Nanobody variants against a superoxide dismutase

A tryptophan, with a second one beside it in the same helix, marks this site on superoxide dismutase from Lactobacillales. Around the pair lie acidic loop residues, arginines and another helical stretch. The binder is a nanobody of 115 residues. All structures and outcomes here are computed predictions, and real binding may differ.

Target sequence: MSFQVYQIDGFDEPWWFEDDWHEHVVAVQTADSLEEAARIFQGESLKLQGLFPKTRSRVEGMRAFWQPGETDWCEPCANDEQVYHSLVLYENQQALSETRVNELTSILDNINHRSSGKNHLKGEG

Starting nanobody: QLQLVESGGGLVQAGGSMRLSCAASRNTVNFPMGWHRQAPGKQRELVAKIFEELIDYADSVKGRFTISRDNTKNTVYLQMNSLKVEDTAVYYCAARDLFANEYYWGQGTQVTVSS

This is the structural model for those sequences.
């Protein structure tokens, strides 16, 4: 099995993507396990969060980032449209199953819990 | 498998109103859903889409059409007001299953706006 963390630029958030999403990929990182992919996804999310003032997620493993007013010409729209920079975590180049989304949620909670708890506390046992 | 069935289409005079319904065969609360339309000789185009509280419309229908969802009935609606002759088309309901990476389409319902 193979996992991908894609960065995709476009005029829609990732839960709206149609079958042509692969034409808009600007970066990809590959991992052999969901745990490794989750760490990549989290690290890339933190980078994008530092670059863009707005972010939204509605499905674990799909997140949009944007700067209001960053627009580009949208040929099928015949208009300038807001650009979204999206980050998605896919398995075998497909959106995660519900089981995998539930697993990803648990993994990310553990990563965040360990970061918050351990990194902020000086160590009295 | 998901089945979508549109209803509510028909003939209406310009300036009139009509409500379309899209009944889903099971719970779609976590599915992005939408309405598309296809006029004779034209490509199918997005009309409106809804996912949770997120709603968007094609520019040509903003202010005239309203998409809504009743999760207790697994139904998505399209309220169409101030109808124009150019709104004449077959209207299709669509849903995207994010977990199976598949799109589902209804059979369509005809809307004809007469002048």
């Amino acid at each position: 099995m193979s996992f991908q963390v894609y960065q995709i630029d476009g005029f829609d958030e990732p839960w709206w993507f149609e079958d042509d999403w692969h034409e808009h990929v600007v970066a990809v990182q590959t991992a052999d396990s969901l745990e490794e992919a989750a760490r990549i996804f989290q690290g890339e999310s933190l980078k994008l969060q530092g670059l863009f003032p707005k972010t939204r997620s509605r499905v674990e493993g799909m997140r949009a980032f944007w700067q209001p007013g960053e627009t580009d010409w949208c040929e099928p729209c015949a208009n300038d449209e807001q650009v979204y920079h999206s980050l998605v975590l896919y398995e075998n180049q497909q959106a995660l199953s519900e089981t995998r989304v539930n697993e990803l949620t648990s993994i990310l909670d553990n990563i965040n819990h360990r970061s918050s708890g351990k990194n902020h506390l000086k160590g009295e046992g | 498998q998901l089945q979508l069935v549109e209803s509510g289409g028909g003939l209406v005079q310009a300036g009139g109103s009509m409500r379309l319904s899209c009944a889903a065969s099971r719970n779609t609360v976590n599915f992005p859903m939408g309405w598309h339309r296809q006029a004779p000789g034209k490509q199918r185009e997005l009309v409106a889409k809804i996912f949770e509280e997120l709603i968007d419309y094609a520019d040509s229908v903003k202010g005239r059409f309203t998409i809504s969802r009743d999760n207790t009935k697994n139904t998505v609606y399209l309220q169409m007001n101030s109808l124009k002759v150019e709104d004449t088309a077959v209207y299709y309901c669509a849903a995207r299953d994010l977990f199976a990476n598949e799109y589902y389409w209804g059979q369509g319902t005809q809307v004809t706006v007469s002048s």

Numbering runs sequentially along each chain and follows no antibody scheme, and the target's tryptophan pair is Trp15 and Trp16. Every swap is in the nanobody. Each mutant is made from, and compared with, the working design, meaning the best one so far.

What does p.Leu98Tyr in CDR3 do to the starting design?

Result: The mutant ranks lower and is set aside. Leu98 rests against the target's Trp15 and Val59, whereas with tyrosine the nanobody cannot be placed reliably. A larger, stiffer side chain with a polar tip may fit this hydrophobic spot poorly.

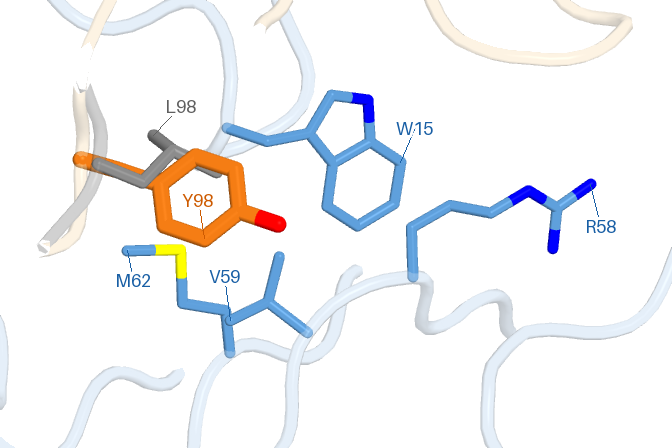
The p.Leu98Tyr swap, with the old side chain gray, the new one orange, and target Trp15, Arg58, Val59 and Met62 blue. The close-ups each come from a single predicted structure, whose polar contacts are dashed; the text counts only contacts that most of the models share.

How does p.Glu53Asp, which shortens an acid in CDR2, fare?

Result: It ranks higher and becomes the working design. Both acids form a salt bridge with the target's Arg58, but the nanobody's Leu54 now lies against that arginine too. The shorter side chain may draw the loop closer while preserving the charge pair.

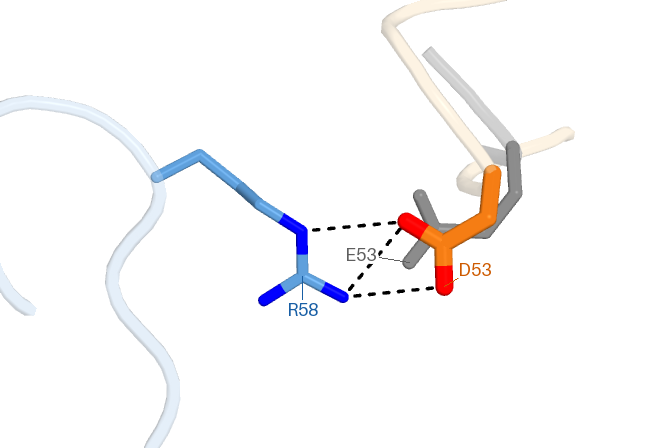
The p.Glu53Asp swap beside target Arg58.

What follows from pairing p.Pro32Thr in CDR1 with p.Phe51Met in CDR2?

Result: The pair is predicted to be very damaging and is dropped. Pro32 and Phe51 both lean on the target's tryptophans, and Phe51 also reaches its Arg58 and Val59. The mutant has no dependable binding arrangement. Losing rigid rings probably loosens the fit, though neither swap can be singled out.

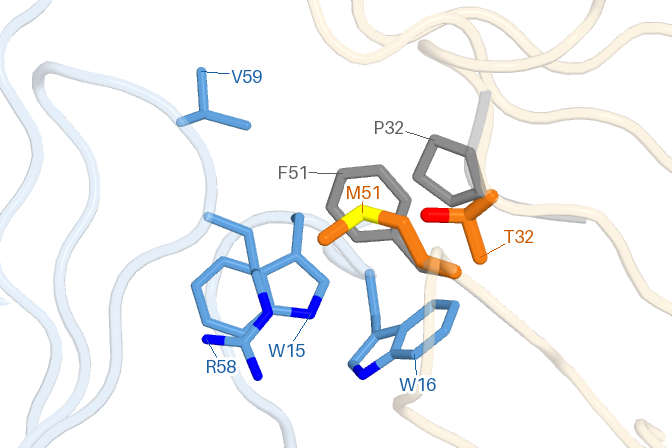
Swaps p.Pro32Thr and p.Phe51Met, overlaid on the earlier pose, with target Trp15, Trp16, Arg58 and Val59.

How do p.Lys49Ile and p.Asp53Trp, both in CDR2, compare with the working design?

Result: This mutant ranks far lower. Lys49 pairs with the target's Asp12 and lies along its Trp16, while Asp53 pairs with its Arg58. Neither replacement can form a salt bridge, which may be why the model no longer settles on a complex.

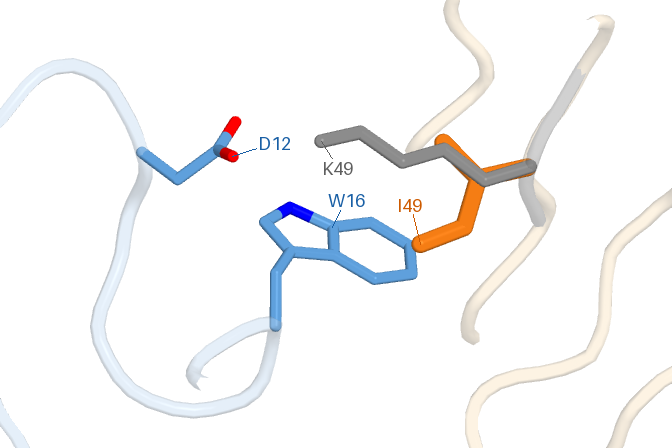
The p.Lys49Ile swap, overlaid on the earlier pose, with target Asp12 and Trp16.

What is the effect of p.Phe99Val in CDR3?

Result: The swap is predicted to be severely damaging. Phe99 covers the target's Ser97, Glu98 and Val101, where a loop meets a helix, and with valine the docking becomes uncertain. Valine is also hydrophobic, but is probably too short to span that surface.

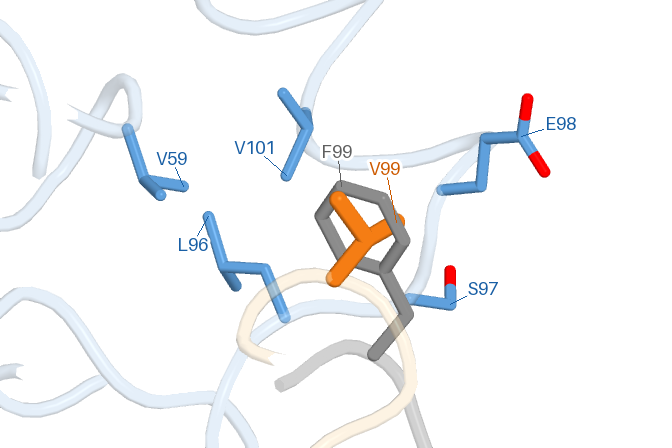
The p.Phe99Val swap among target Val59, Leu96, Ser97, Glu98 and Val101.

What happens when CDR3 takes both p.Arg96Lys and p.Phe99Ser?

Result: The mutant ranks far lower. Arg96 hydrogen-bonds to the target backbone at Pro14, Trp15 and Phe17, a spread that suits arginine's broad, flat end better than lysine's single amine. Serine also removes the ring at position 99. No trustworthy pose emerges, and either loss could contribute.

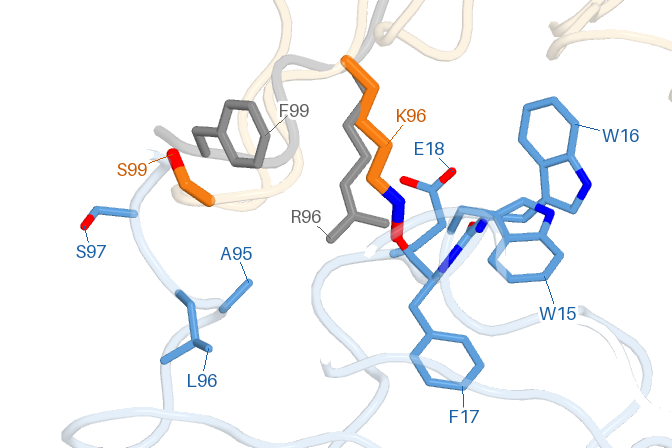
Swaps p.Arg96Lys and p.Phe99Ser with target Trp15 to Glu18 and Ala95 to Ser97.

How does p.Arg96His fare together with p.Phe99Ser?

Result: This combination also ranks far lower, so the working design stands. The nanobody's placement is again unresolved. Histidine is probably too short to reproduce Arg96's bonds to the target backbone, but with serine present in both mutants, neither isolates position 96.

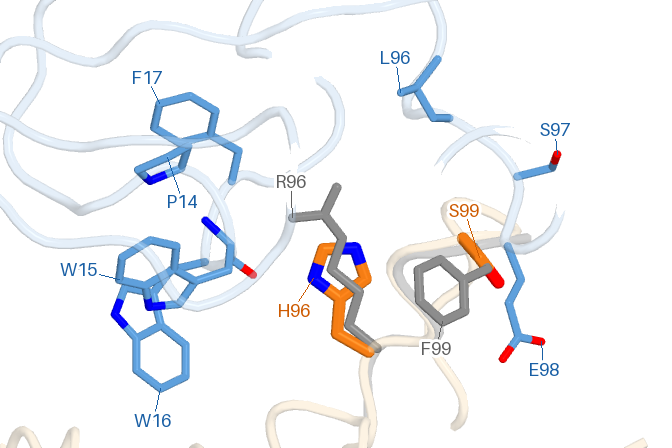
Swaps p.Arg96His and p.Phe99Ser, overlaid on the earlier pose, with target Pro14 to Phe17 and Leu96 to Glu98.

What comes of p.Glu52Leu in CDR2 combined with p.Tyr103His in CDR3?

Result: The pair is predicted to be advantageous, and both swaps join the working design. Leu52 stays against the target's Arg58 but gives up glutamate's salt bridge to it. Where Tyr103 rests on the target's Glu18, His103 only grazes its Asp19. Leucine may suit the arginine's hydrocarbon stem while the nanobody's Asp53 meets its charge, but the contacts do not clearly explain the gain or show which swap supplies it.

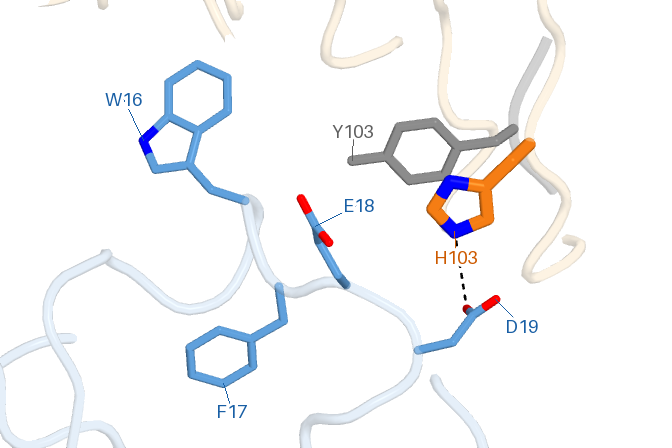
The p.Tyr103His swap near target Trp16, Phe17, Glu18 and Asp19.

How does CDR2 respond to p.Lys49Trp?

Result: The mutant ranks far lower. Lysine offers a charge to the target's Asp12 and a slender stem to its Trp16. Tryptophan is neutral and bulky, and either property could explain why no convincing complex is predicted.

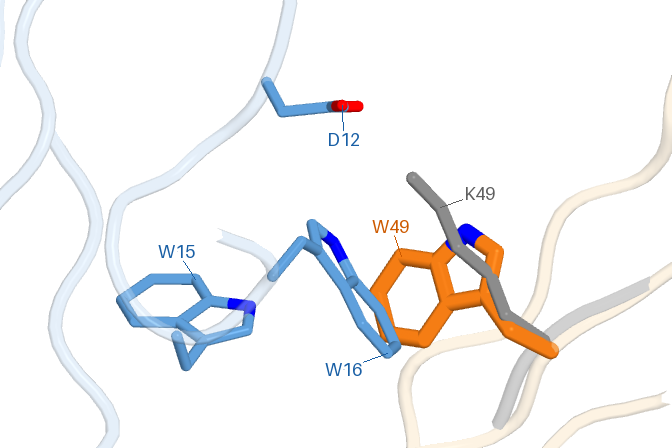
The p.Lys49Trp swap, overlaid on the earlier pose, with target Asp12, Trp15 and Trp16.

How does the same position respond to p.Lys49Arg?

Result: Arginine ranks higher and is carried forward. It keeps both the salt bridge to the target's Asp12 and the contact with its Trp16. Its flat, charged end may serve an acid and an aromatic ring together better than lysine does. The gain comes even though the nanobody's Asp56 now sits near the target's Glu13, a like charge.

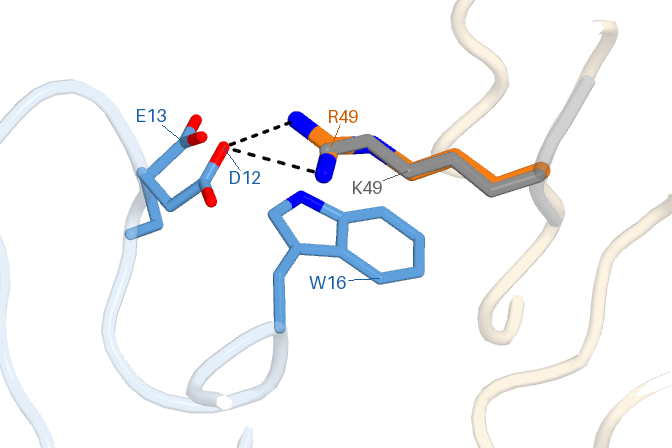
The p.Lys49Arg swap with target Asp12, Glu13 and Trp16.

What do p.Leu54Met in CDR2 and p.Phe99Ser in CDR3 do together?

Result: They are predicted to be very damaging. Met54 retains leucine's contacts with the target's Trp15 and Arg58 but loses its Arg56, and Ser99 merely skims the target loop from Gln94 to Ser97. The nanobody's Pro32 also leaves target Trp15. New contacts from its His103 to target Glu18 and Asp19 do not compensate. The missing ring is a plausible cause, given the valine mutant, although methionine may contribute.

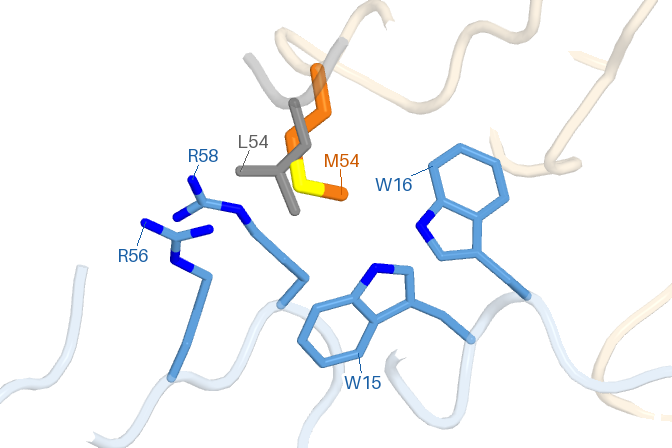
The p.Leu54Met swap with target Trp15, Trp16, Arg56 and Arg58.

Where does p.Asp53Tyr in CDR2 rank?

Result: It ranks far lower than the working design. Tyrosine cannot replace aspartate's salt bridge to the target's Arg58, and the binding geometry becomes unreliable. This suggests that position 53 needs an acid, has little room for a ring, or both.

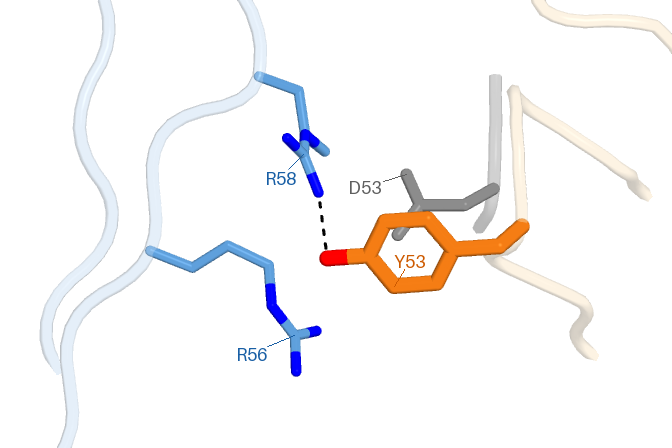
The p.Asp53Tyr swap beside target Arg56 and Arg58.

What does p.Arg96Met do in CDR3?

Result: The swap is predicted to be damaging. Arginine's hydrogen bonds to the target backbone disappear, as does its close fit against target Phe17, leaving methionine in faint contact with target Trp15, Trp16 and Phe17. The nanobody's Pro32 also slips off Trp15. Length alone seems insufficient without hydrogen-bond donors.

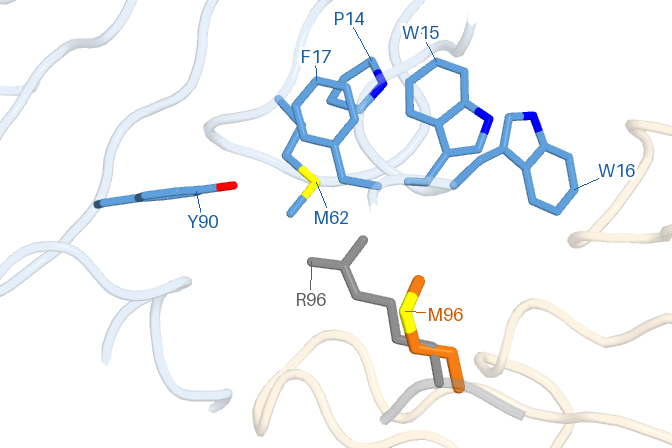
The p.Arg96Met swap with target Pro14 to Phe17, Met62 and Tyr90.

What is the outcome of p.Asp56Leu in CDR2?

Result: The mutant ranks lower, so Asp56 stays. Leucine removes the like-charge pairing with the target's Glu13 but finds no lasting contact of its own. The contacts do not explain the drop, though a hydrophobic side chain left in solvent may carry a cost.

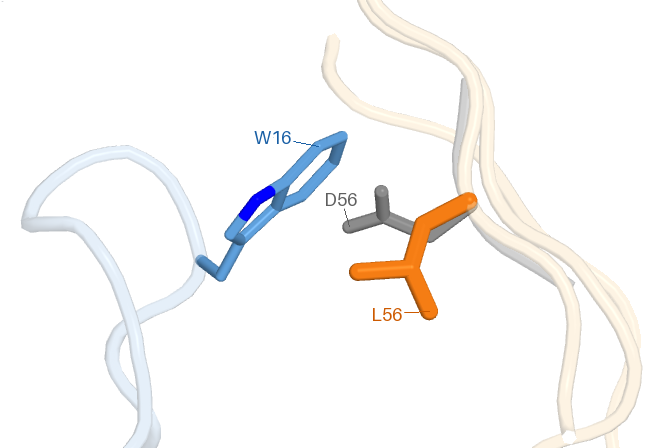
The p.Asp56Leu swap with target Trp16.

How does p.Ile50Tyr in CDR2 compare?

Result: Tyrosine ranks lower. Both side chains only brush the target's Trp16, so the interface offers no clear reason. The ring may disturb the nanobody's own packing between Arg49 and Phe51.

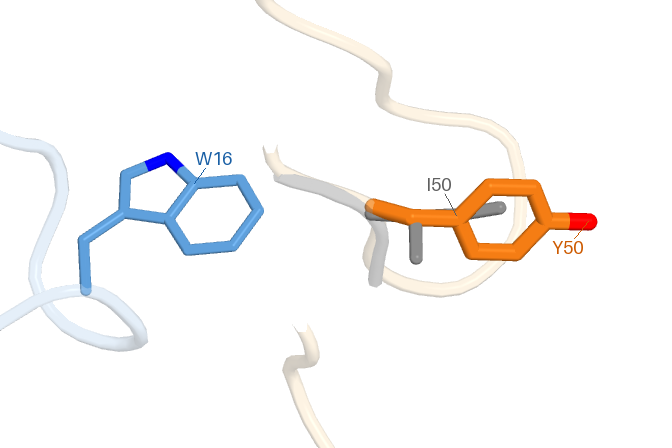
The p.Ile50Tyr swap with target Trp16.

What happens with p.Ile50Leu in CDR2 and p.Phe99Asn in CDR3?

Result: Together they rank far lower. Leu50, like isoleucine, hardly meets the target's Trp16. Asn99 stays against the target's Ser97 and Glu98 and adds a hydrogen bond to its Leu96 backbone, but no longer reaches its Val101. A polar bond seems a poor exchange for the ring's hydrophobic cover, although the two swaps are not tested separately.

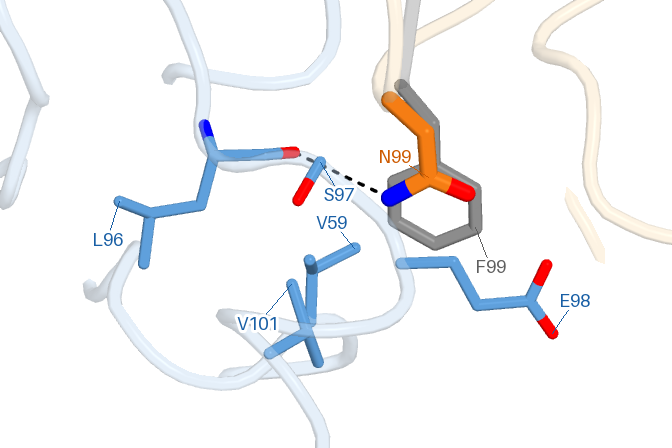
The p.Phe99Asn swap among target Val59, Leu96, Ser97, Glu98 and Val101.

What follows when CDR2 takes p.Arg49Gly and p.Asp56Thr?

Result: The mutant is predicted to be severely damaging. Glycine loses the salt bridge to the target's Asp12 and most of the contact with its Trp16, which Thr56 now meets. Elsewhere, the nanobody's Pro32 leaves target Trp15, its Leu52 leaves target Arg58, and its Arg96 loses the bond to target Phe17. Framework His36 and Leu46 come against that phenylalanine, and framework Asp59 nears the like-charged target Glu81. Such scattered changes suggest that the whole nanobody shifts.

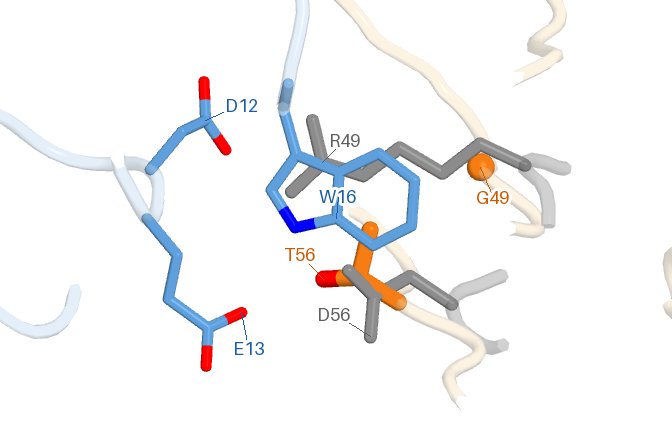
Swaps p.Arg49Gly and p.Asp56Thr with target Asp12, Glu13 and Trp16.

What is the effect of p.Ile50Met in CDR2?

Result: The swap is predicted to be tolerated, ranking about level, and the working design keeps Ile50. Contact with the target's Trp16 remains marginal. Flexible methionine may fit a space that tyrosine does not.

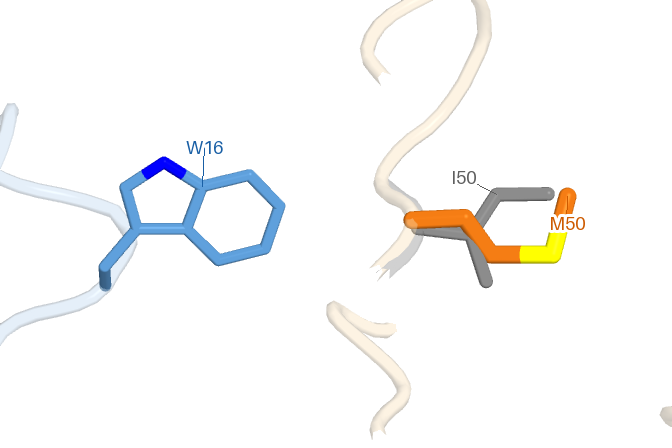
The p.Ile50Met swap with target Trp16.

How does p.Phe51Trp in CDR2 fare?

Result: It ranks lower and is not kept. Tryptophan lies against the same target residues as phenylalanine, namely Trp15, Trp16, Arg58 and Val59, and the nanobody's Leu98 gains contact with target Met62. These contacts leave the decline unexplained, though the larger ring may strain an already snug fit.

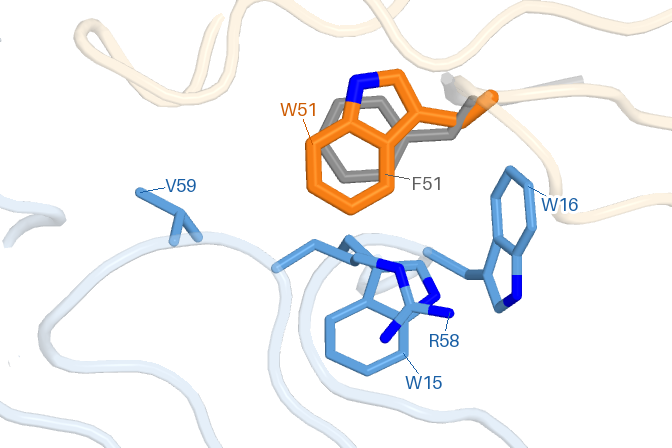
The p.Phe51Trp swap among target Trp15, Trp16, Arg58 and Val59.

The best design overall carries p.Lys49Arg, p.Glu52Leu, p.Glu53Asp and p.Tyr103His. It ranks far higher than the start, and its interface is predicted with confidence.

Final nanobody: QLQLVESGGGLVQAGGSMRLSCAASRNTVNFPMGWHRQAPGKQRELVARIFLDLIDYADSVKGRFTISRDNTKNTVYLQMNSLKVEDTAVYYCAARDLFANEHYWGQGTQVTVSS

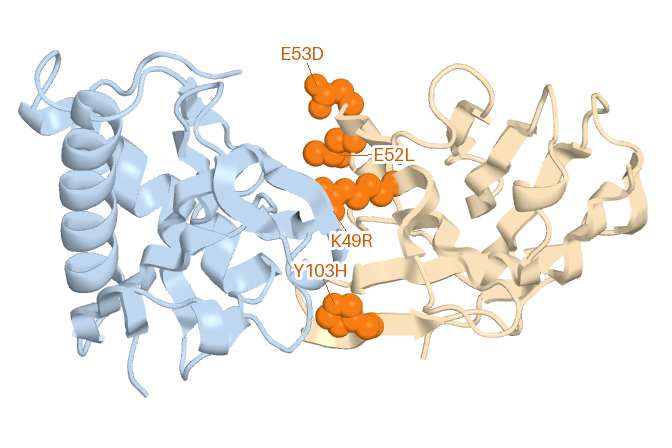
The whole final complex, with the target pale blue, the nanobody pale orange, and side chains that differ from the start as orange spheres.

The predictions favor a binder that surrounds the target's tryptophan pair with closely fitted hydrophobic side chains, here Pro32, Phe51, Leu54 and Leu98. Complementary charges flank that core: arginine at binder position 49 for target Asp12, and aspartate at position 53 for target Arg58, with the binder's Leu52 lying along the same target arginine.

In CDR3, they favor Arg96 for hydrogen bonds to the target backbone and Phe99 for covering target Ser97, Glu98 and Val101. In the final model, the binder's Asn101 also bonds to the backbone of target Ala95, and its His103 to target Asp19 and the Phe17 backbone, although His103 is tested only alongside Leu52.

The predictions argue against larger rings at binder positions 50, 51 and 98, uncharged residues at 49, 53 and 96, and smaller side chains at 99. They also disfavor trading Asp56 for leucine, even though that removes an apparent charge repulsion.